Client: The target is an Arm DNA-binding domain-containing protein from Bacteroidota.

Target sequence: MMKSNQTLAILFWHRKSRVNKNGYAPIICRITIDGLEDEFWTAKKVHIDEWDIEDKRAVKGKDFKTVDSALDTIRVNLDAYFLVLRTQY

Starting minibinder: NIIARLLARASKDLDEIATALQNAKTDKELNKIAKSLDKVAKLLKKISKEIKKAAKKGKNKKESKKEPMTYKLRLYILEEQYDIYKDELQ

A model of the two together, with the target as the first chain:
Amino acid sequence: MMKSNQTLAILFWHRKSRVNKNGYAPIICRITIDGLEDEFWTAKKVHIDEWDIEDKRAVKGKDFKTVDSALDTIRVNLDAYFLVLRTQY
Amino acid sequence: NIIARLLARASKDLDEIATALQNAKTDKELNKIAKSLDKVAKLLKKISKEIKKAAKKGKNKKESKKEPMTYKLRLYILEEQYDIYKDELQ
């Protein structure tokens, strides 16, 4: 089976089912390649009122720019690692 | 091997915890050390789950040289974010 058309899809989403006592819930990253999915915790939590579902970014709160920067860093790292892995597969 | 590197980082953290315990003089310091140990323990459980996943993939004989790319990407991120994960785990 040829693998030349592989692409990486990255989605950040707010797992509100795991909200803590202070109203914060974890941000999860879902990665998809060729229909295979995996998820991991981004190590970031965002208040349930401070996540924009449409734009998939933290908004408001005093630390929202730091959260969004961390998510951007994860995306950049995933893209870079994916390009390297493609040369091996 | 990424999993082996993750375990090596956890081993260094345990050495530091042991040193801190030898030097601890107060109940507050002991409680902080115990919390640090709890964080490393949770990371070790995560590493153990990753080893179990690797063992399941290996059951298809050694001819399978390709792990899913999603699996390797996840491990690379765990390694990149090790200190952040350790500090954020409770």

Consultant: Every structure and outcome here is a computed prediction, with no lab measurement behind it.

Client: Does the E67K variant weaken or strengthen association with the target?

Consultant: It is predicted to do neither. This residue in the binder's third helix hydrogen-bonds to target Y89 through its backbone, which lysine does equally well. Binder K66 adds a hydrogen bond to the backbone of target Q88, without evident benefit.

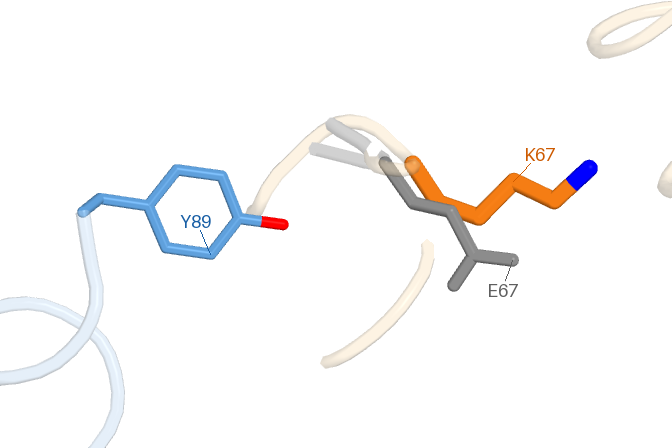
E67K beside target Y89, with the old side chain gray, the new one orange and target residues blue. Dashes in these pictures mark polar contacts in a single prediction; a bond that most other predictions lack is treated as absent in the text.

Client: Does Y85V improve complementarity at the interface?

Consultant: No, predicted binding worsens sharply. Near the end of the third helix, binder Y85 lies against target W41 and hydrogen-bonds to its backbone. Valine is probably too short for either role, and the variant cannot be placed reliably.

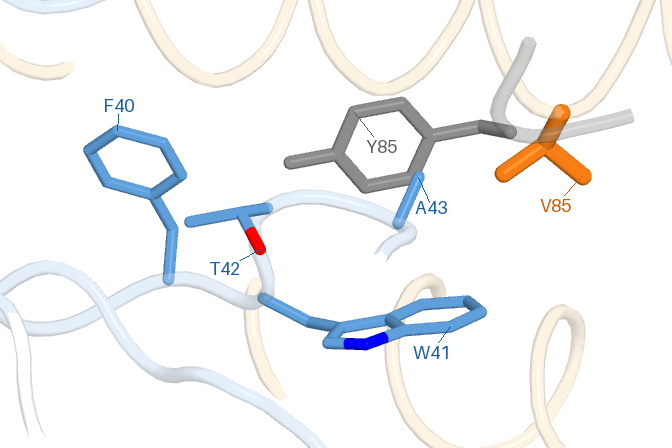
Y85V with target F40, W41, T42 and A43.

Client: Is L73F predicted to strengthen or weaken binding?

Consultant: To weaken it greatly. Binder L73 sits in a hydrophobic pocket between the target's strands (L8, I31) and helix (L78, Y81, F82, L85). Phenylalanine yields no dependable complex, perhaps because its rigid ring does not fit.

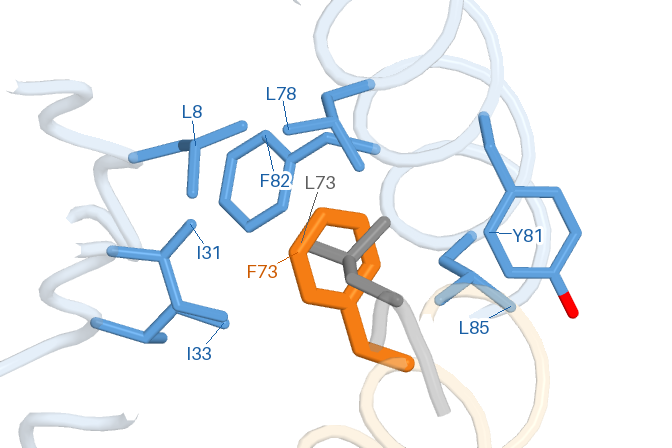
L73F among target L8, I31, L78, Y81, F82 and L85.

Client: Does K72Y make a better or a worse binder?

Consultant: A worse one, by prediction. Binder K72 rests against target L85. Tyrosine keeps that contact and reaches target Y89, but binder Y85 loses its hydrogen bond to target W41, which may outweigh the gain.

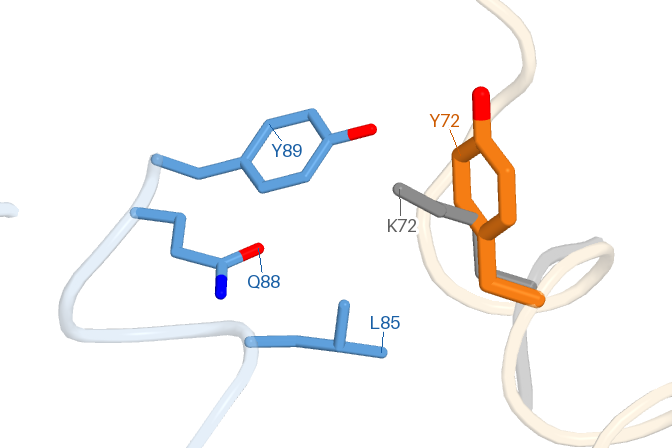
K72Y with target L85, Q88 and Y89.

Client: Would L73A outcompete the best design so far?

Consultant: No, it is expected to lose badly, and its position on the target is uncertain. Alanine would leave empty much of the pocket that leucine fills.

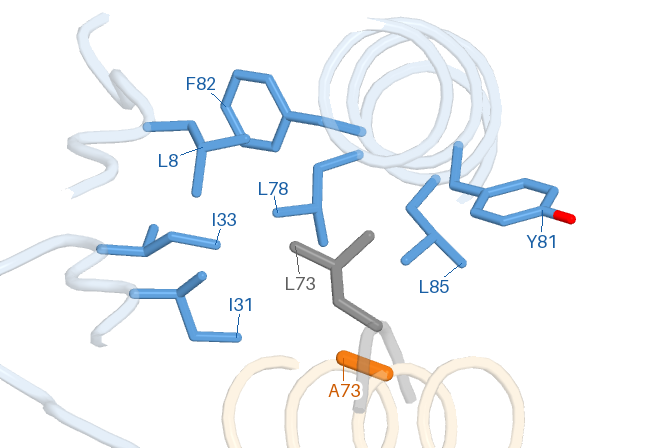
L73A laid onto the earlier pose, among target L8, I31, L78, Y81, F82 and L85.

Client: Does E88D weaken or strengthen the association?

Consultant: It weakens it in the prediction. Binder E88 touches target W41, while aspartate, one carbon shorter, makes no lasting contact. Binder Y85 also lets go of W41, so the helix end seems to loosen, despite a new hydrogen bond from binder K66 to target Q88.

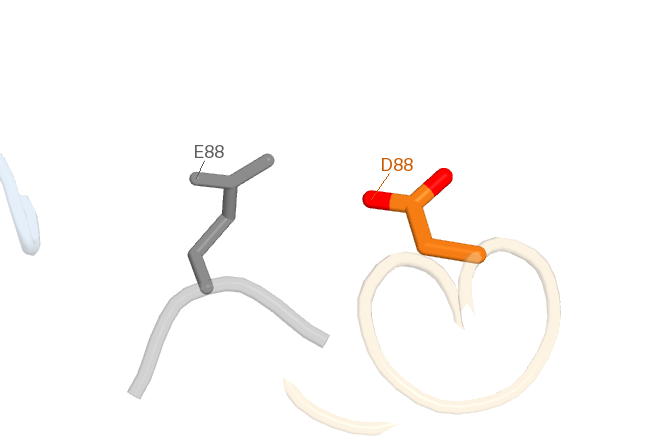
E88D, with the old binder laid onto the new pose and no target residue close enough to draw.

Client: Does I84P improve the fit?

Consultant: No, modelled binding worsens. Binder I84 only grazes target A43, but proline tends to disrupt helices. That could explain why binder Y85 and E88, just beyond it, both lose target W41.

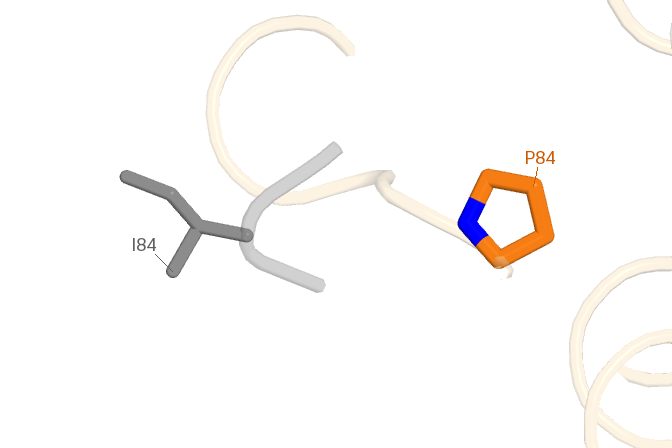
I84P, with the old binder laid onto the new pose and no target residue close enough to draw.

Client: Is L73E predicted to strengthen or weaken binding?

Consultant: To weaken it severely, with no credible placement. Glutamate would bury a charge in the hydrophobic pocket. With the phenylalanine and alanine results, this suggests the pocket selects for both size and nonpolar character.

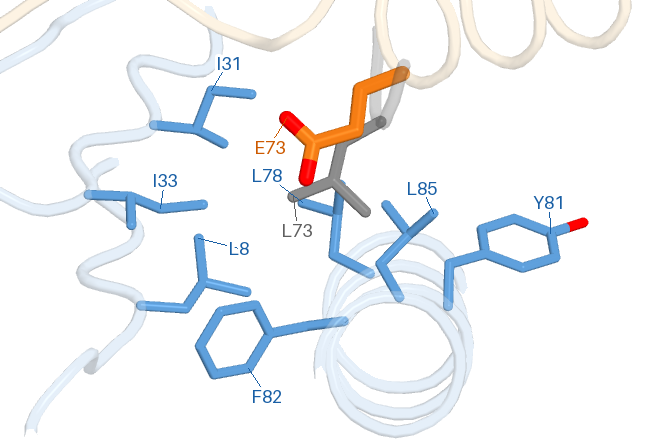
L73E laid onto the earlier pose, among target L8, I31, L78, Y81, F82 and L85.

Client: Does P68K make a better or a worse binder?

Consultant: A much better one, by prediction, and it becomes the best design so far. The proline touched target L36; the lysine lies against target Y89, and the binder shifts. A18 and Q22 of its first helix now meet target W41, and its K66 reaches target Q6. Binder E67 loses its bond to Y89, and binder T70 leaves target I31 and I33. Removing proline may let the third helix settle differently, so the gain need not come from lysine's own contact.

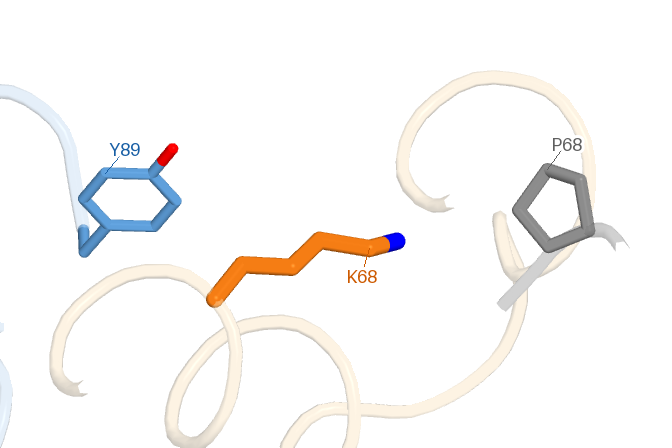
P68K beside target Y89, with the old binder laid onto the new pose.

Client: Would adding K46D outcompete the best design so far?

Consultant: No, it is expected to lose by a wide margin. Neither residue at this spot in the binder's second helix holds onto the target, yet binder A18 and Q22 lose target W41. The charge reversal may act indirectly; the contacts do not show how.

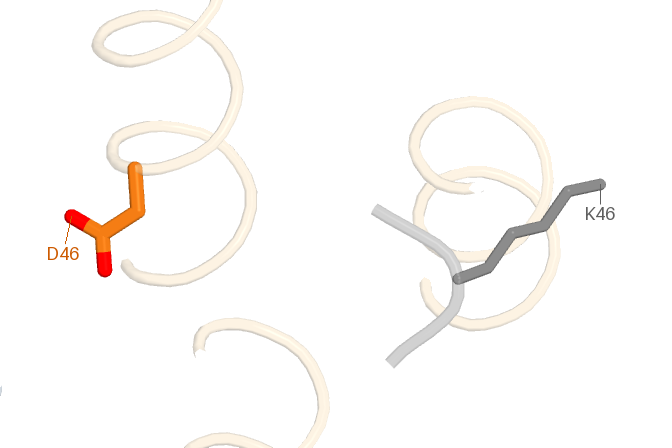
K46D, with the old binder laid onto the new pose and no target residue close enough to draw.

Client: Does T70F weaken or strengthen the association?

Consultant: It weakens the predicted association greatly. In the shifted pose, binder T70 hydrogen-bonds to target Q6. Phenylalanine trades that for nonpolar contact with target I33 and L36, and a salt bridge from binder R74 to target D38 does not rescue it.

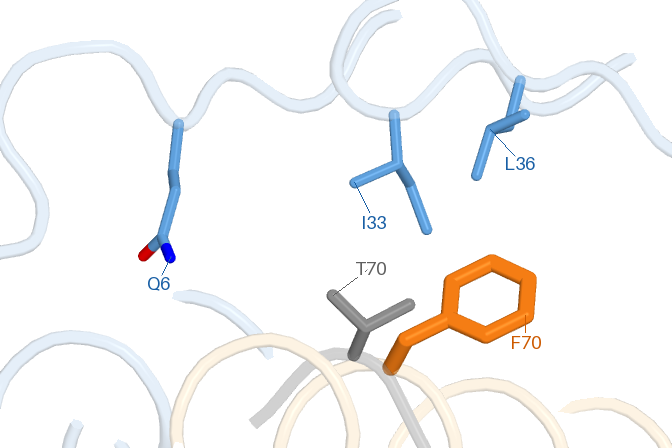
T70F with target Q6, I33 and L36.

Client: Does T70Y improve complementarity?

Consultant: No, predicted binding is about unchanged, so threonine stays. Tyrosine also gives up target Q6, touches target I33 and brings the same salt bridge, while binder Q22 reaches target K45. The lost hydrogen bond alone therefore cannot explain phenylalanine's result. A hydroxyl, which threonine and tyrosine share, may suit this site.

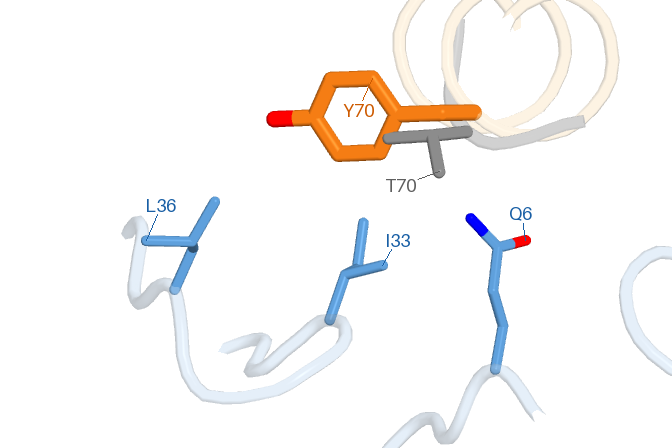
T70Y with target Q6, I33 and L36.

Client: Is Y76K predicted to strengthen or weaken binding?

Consultant: To strengthen it, so it joins P68K in the best design so far. Binder Y76 lay across N77, L78 and Y81 of the target's helix. Lysine keeps only Y81, but binder L73 gains target L8, and binder E80 gains target I74 and N77. A slimmer, flexible side chain may let its neighbors seat better.

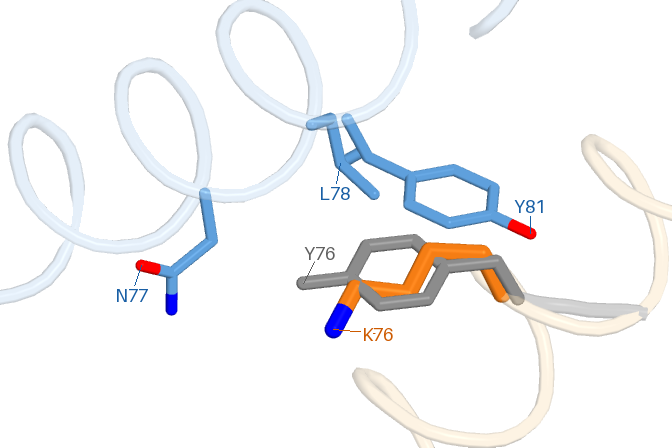
Y76K with target N77, L78 and Y81.

Client: Does Q81V make a better or a worse binder?

Consultant: A far worse one, by prediction. Valine touches target F40 as glutamine did, but binder A18 and Q22 lose target W41, and binder K66 moves from target Q6 to D34 and L36. The short, branched side chain may reseat the helix, and a new contact between binder L73 and target I31 does not compensate.

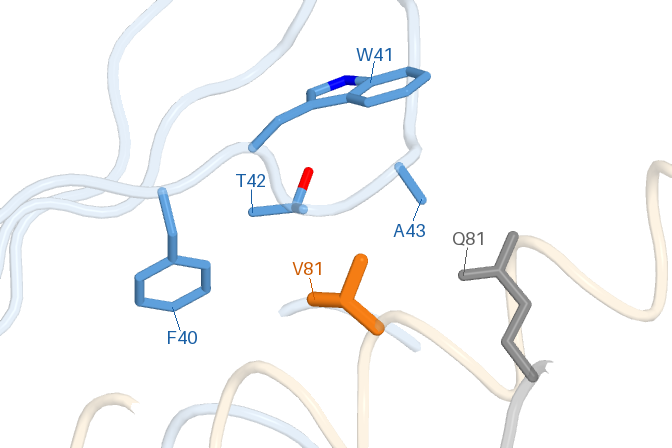
Q81V with target F40, W41, T42 and A43, the old binder laid onto the new pose.

Client: Would K46D, now alongside Y76K, outcompete the best design so far?

Consultant: Plausibly not; the predictions are evenly matched, so K46 stays. The position again makes no stable target contact, and this time nothing is lost elsewhere. A mutation's effect can evidently depend on the rest of the design.

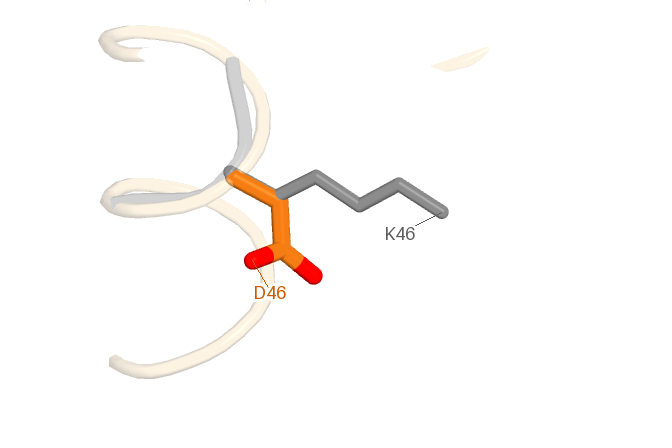
K46D, with no target residue close enough to draw.

Client: Does E88D weaken or strengthen the association in this newer design?

Consultant: It is predicted to weaken it drastically. Binder E88 now touches target A43, and with aspartate no trustworthy complex emerges. Both results suggest that glutamate's reach matters, since the charge is the same.

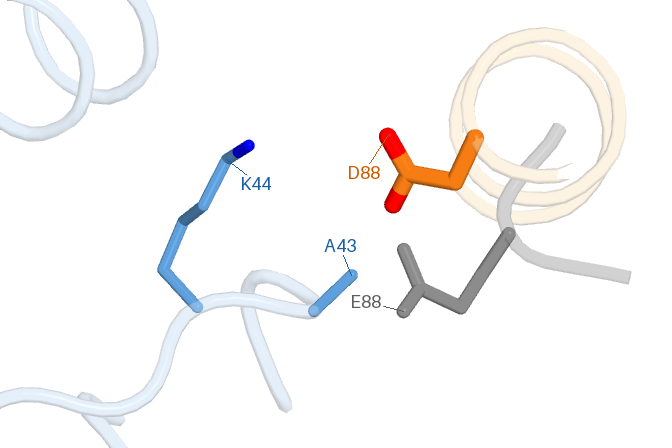
E88D with target A43 and K44.

Client: Does Y85W improve complementarity?

Consultant: No, modelled binding worsens substantially. Tryptophan touches target W41 and A43 but lacks tyrosine's hydrogen bond to the W41 backbone. A larger ring apparently cannot replace that bond.

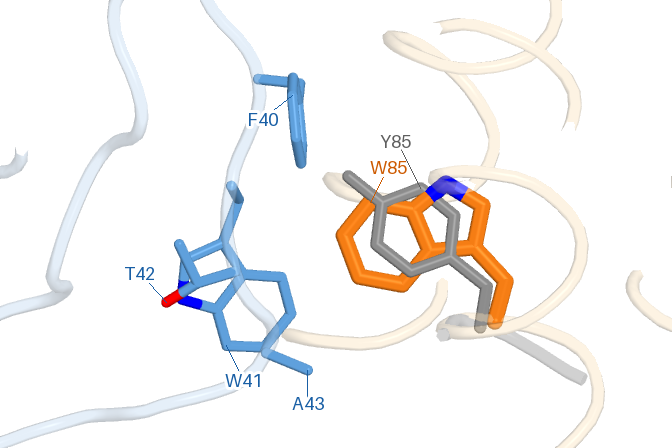
Y85W with target F40, W41, T42 and A43.

Client: Is Y85H predicted to strengthen or weaken binding?

Consultant: To weaken it greatly. Histidine also touches target W41 and A43 without the hydrogen bond. Binder A18 and Q22 lose W41, and binder M69 loses target Q6. All three replacements point to a need for tyrosine's ring with its precisely placed hydroxyl.

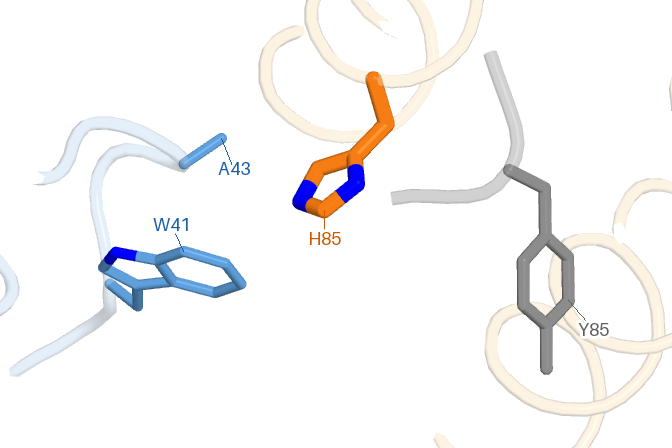
Y85H with target W41 and A43, the old binder laid onto the new pose.

Client: Does K76I make a better or a worse binder?

Consultant: A worse one, by prediction. Isoleucine keeps target Y81 and adds target L85, but the neighbors rearrange: binder L73 loses target L8, binder I77 trades target L78 for I33, and binder E80 trades target I74 for L78. Like tyrosine, it may be too bulky near the backbone to seat them as lysine does.

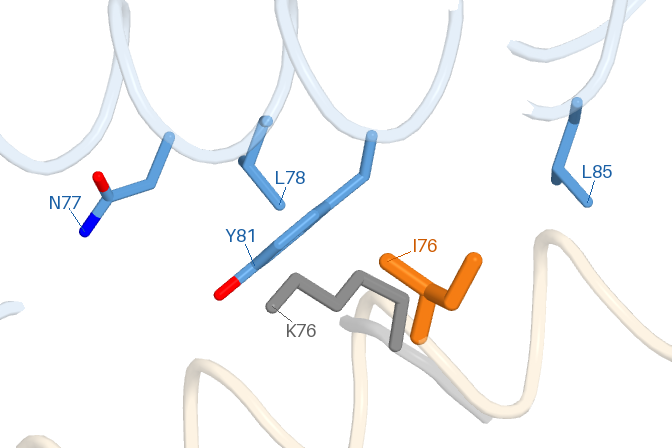
K76I with target N77, L78, Y81 and L85.

Client: Which design is best overall?

Consultant: The one carrying P68K/Y76K, which has a confidently modelled interface and is predicted to bind far better than the start.

Final sequence: NIIARLLARASKDLDEIATALQNAKTDKELNKIAKSLDKVAKLLKKISKEIKKAAKKGKNKKESKKEKMTYKLRLKILEEQYDIYKDELQ

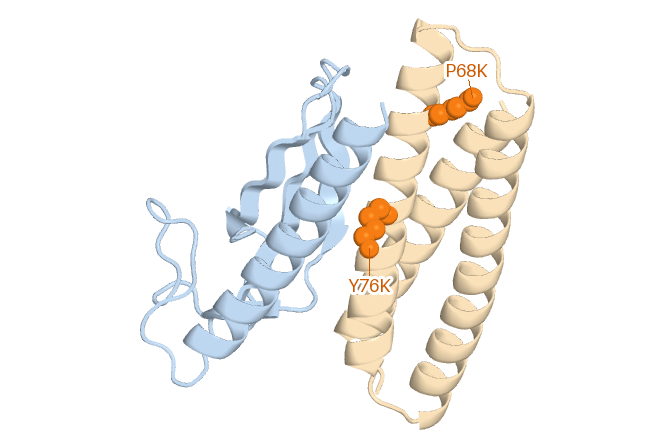
The final complex, with the target pale blue, the binder pale orange and the P68K/Y76K side chains as orange spheres.

Client: What does this target want from a binder?

Consultant: The predictions favor a helix with a nonpolar face against the target's strands and helix. Leucine at binder position 73 fills the pocket of target L8, I33, F82 and L85, flanked by binder M69 and I77, which were not varied. They also favor tyrosine at binder position 85, bonded to the backbone of target W41, with binder A18 and Q22 touching that same tryptophan.

Around these anchors, they favor long polar side chains on the binder: lysine at 68 and 72 by target Y89, lysine at 76 by target Y81, glutamine at 81 by target F40 and glutamate at 88 by target A43. Binder position 70 accepts threonine or tyrosine.

They disfavor resizing or charging L73, replacing Y85, shortening Q81 or E88, proline at 68 or 84, and phenylalanine at 70. Extra hydrophobic contact at 72 or 76 brings no predicted gain, and losing contact with target W41 repeatedly accompanies weaker predicted binding.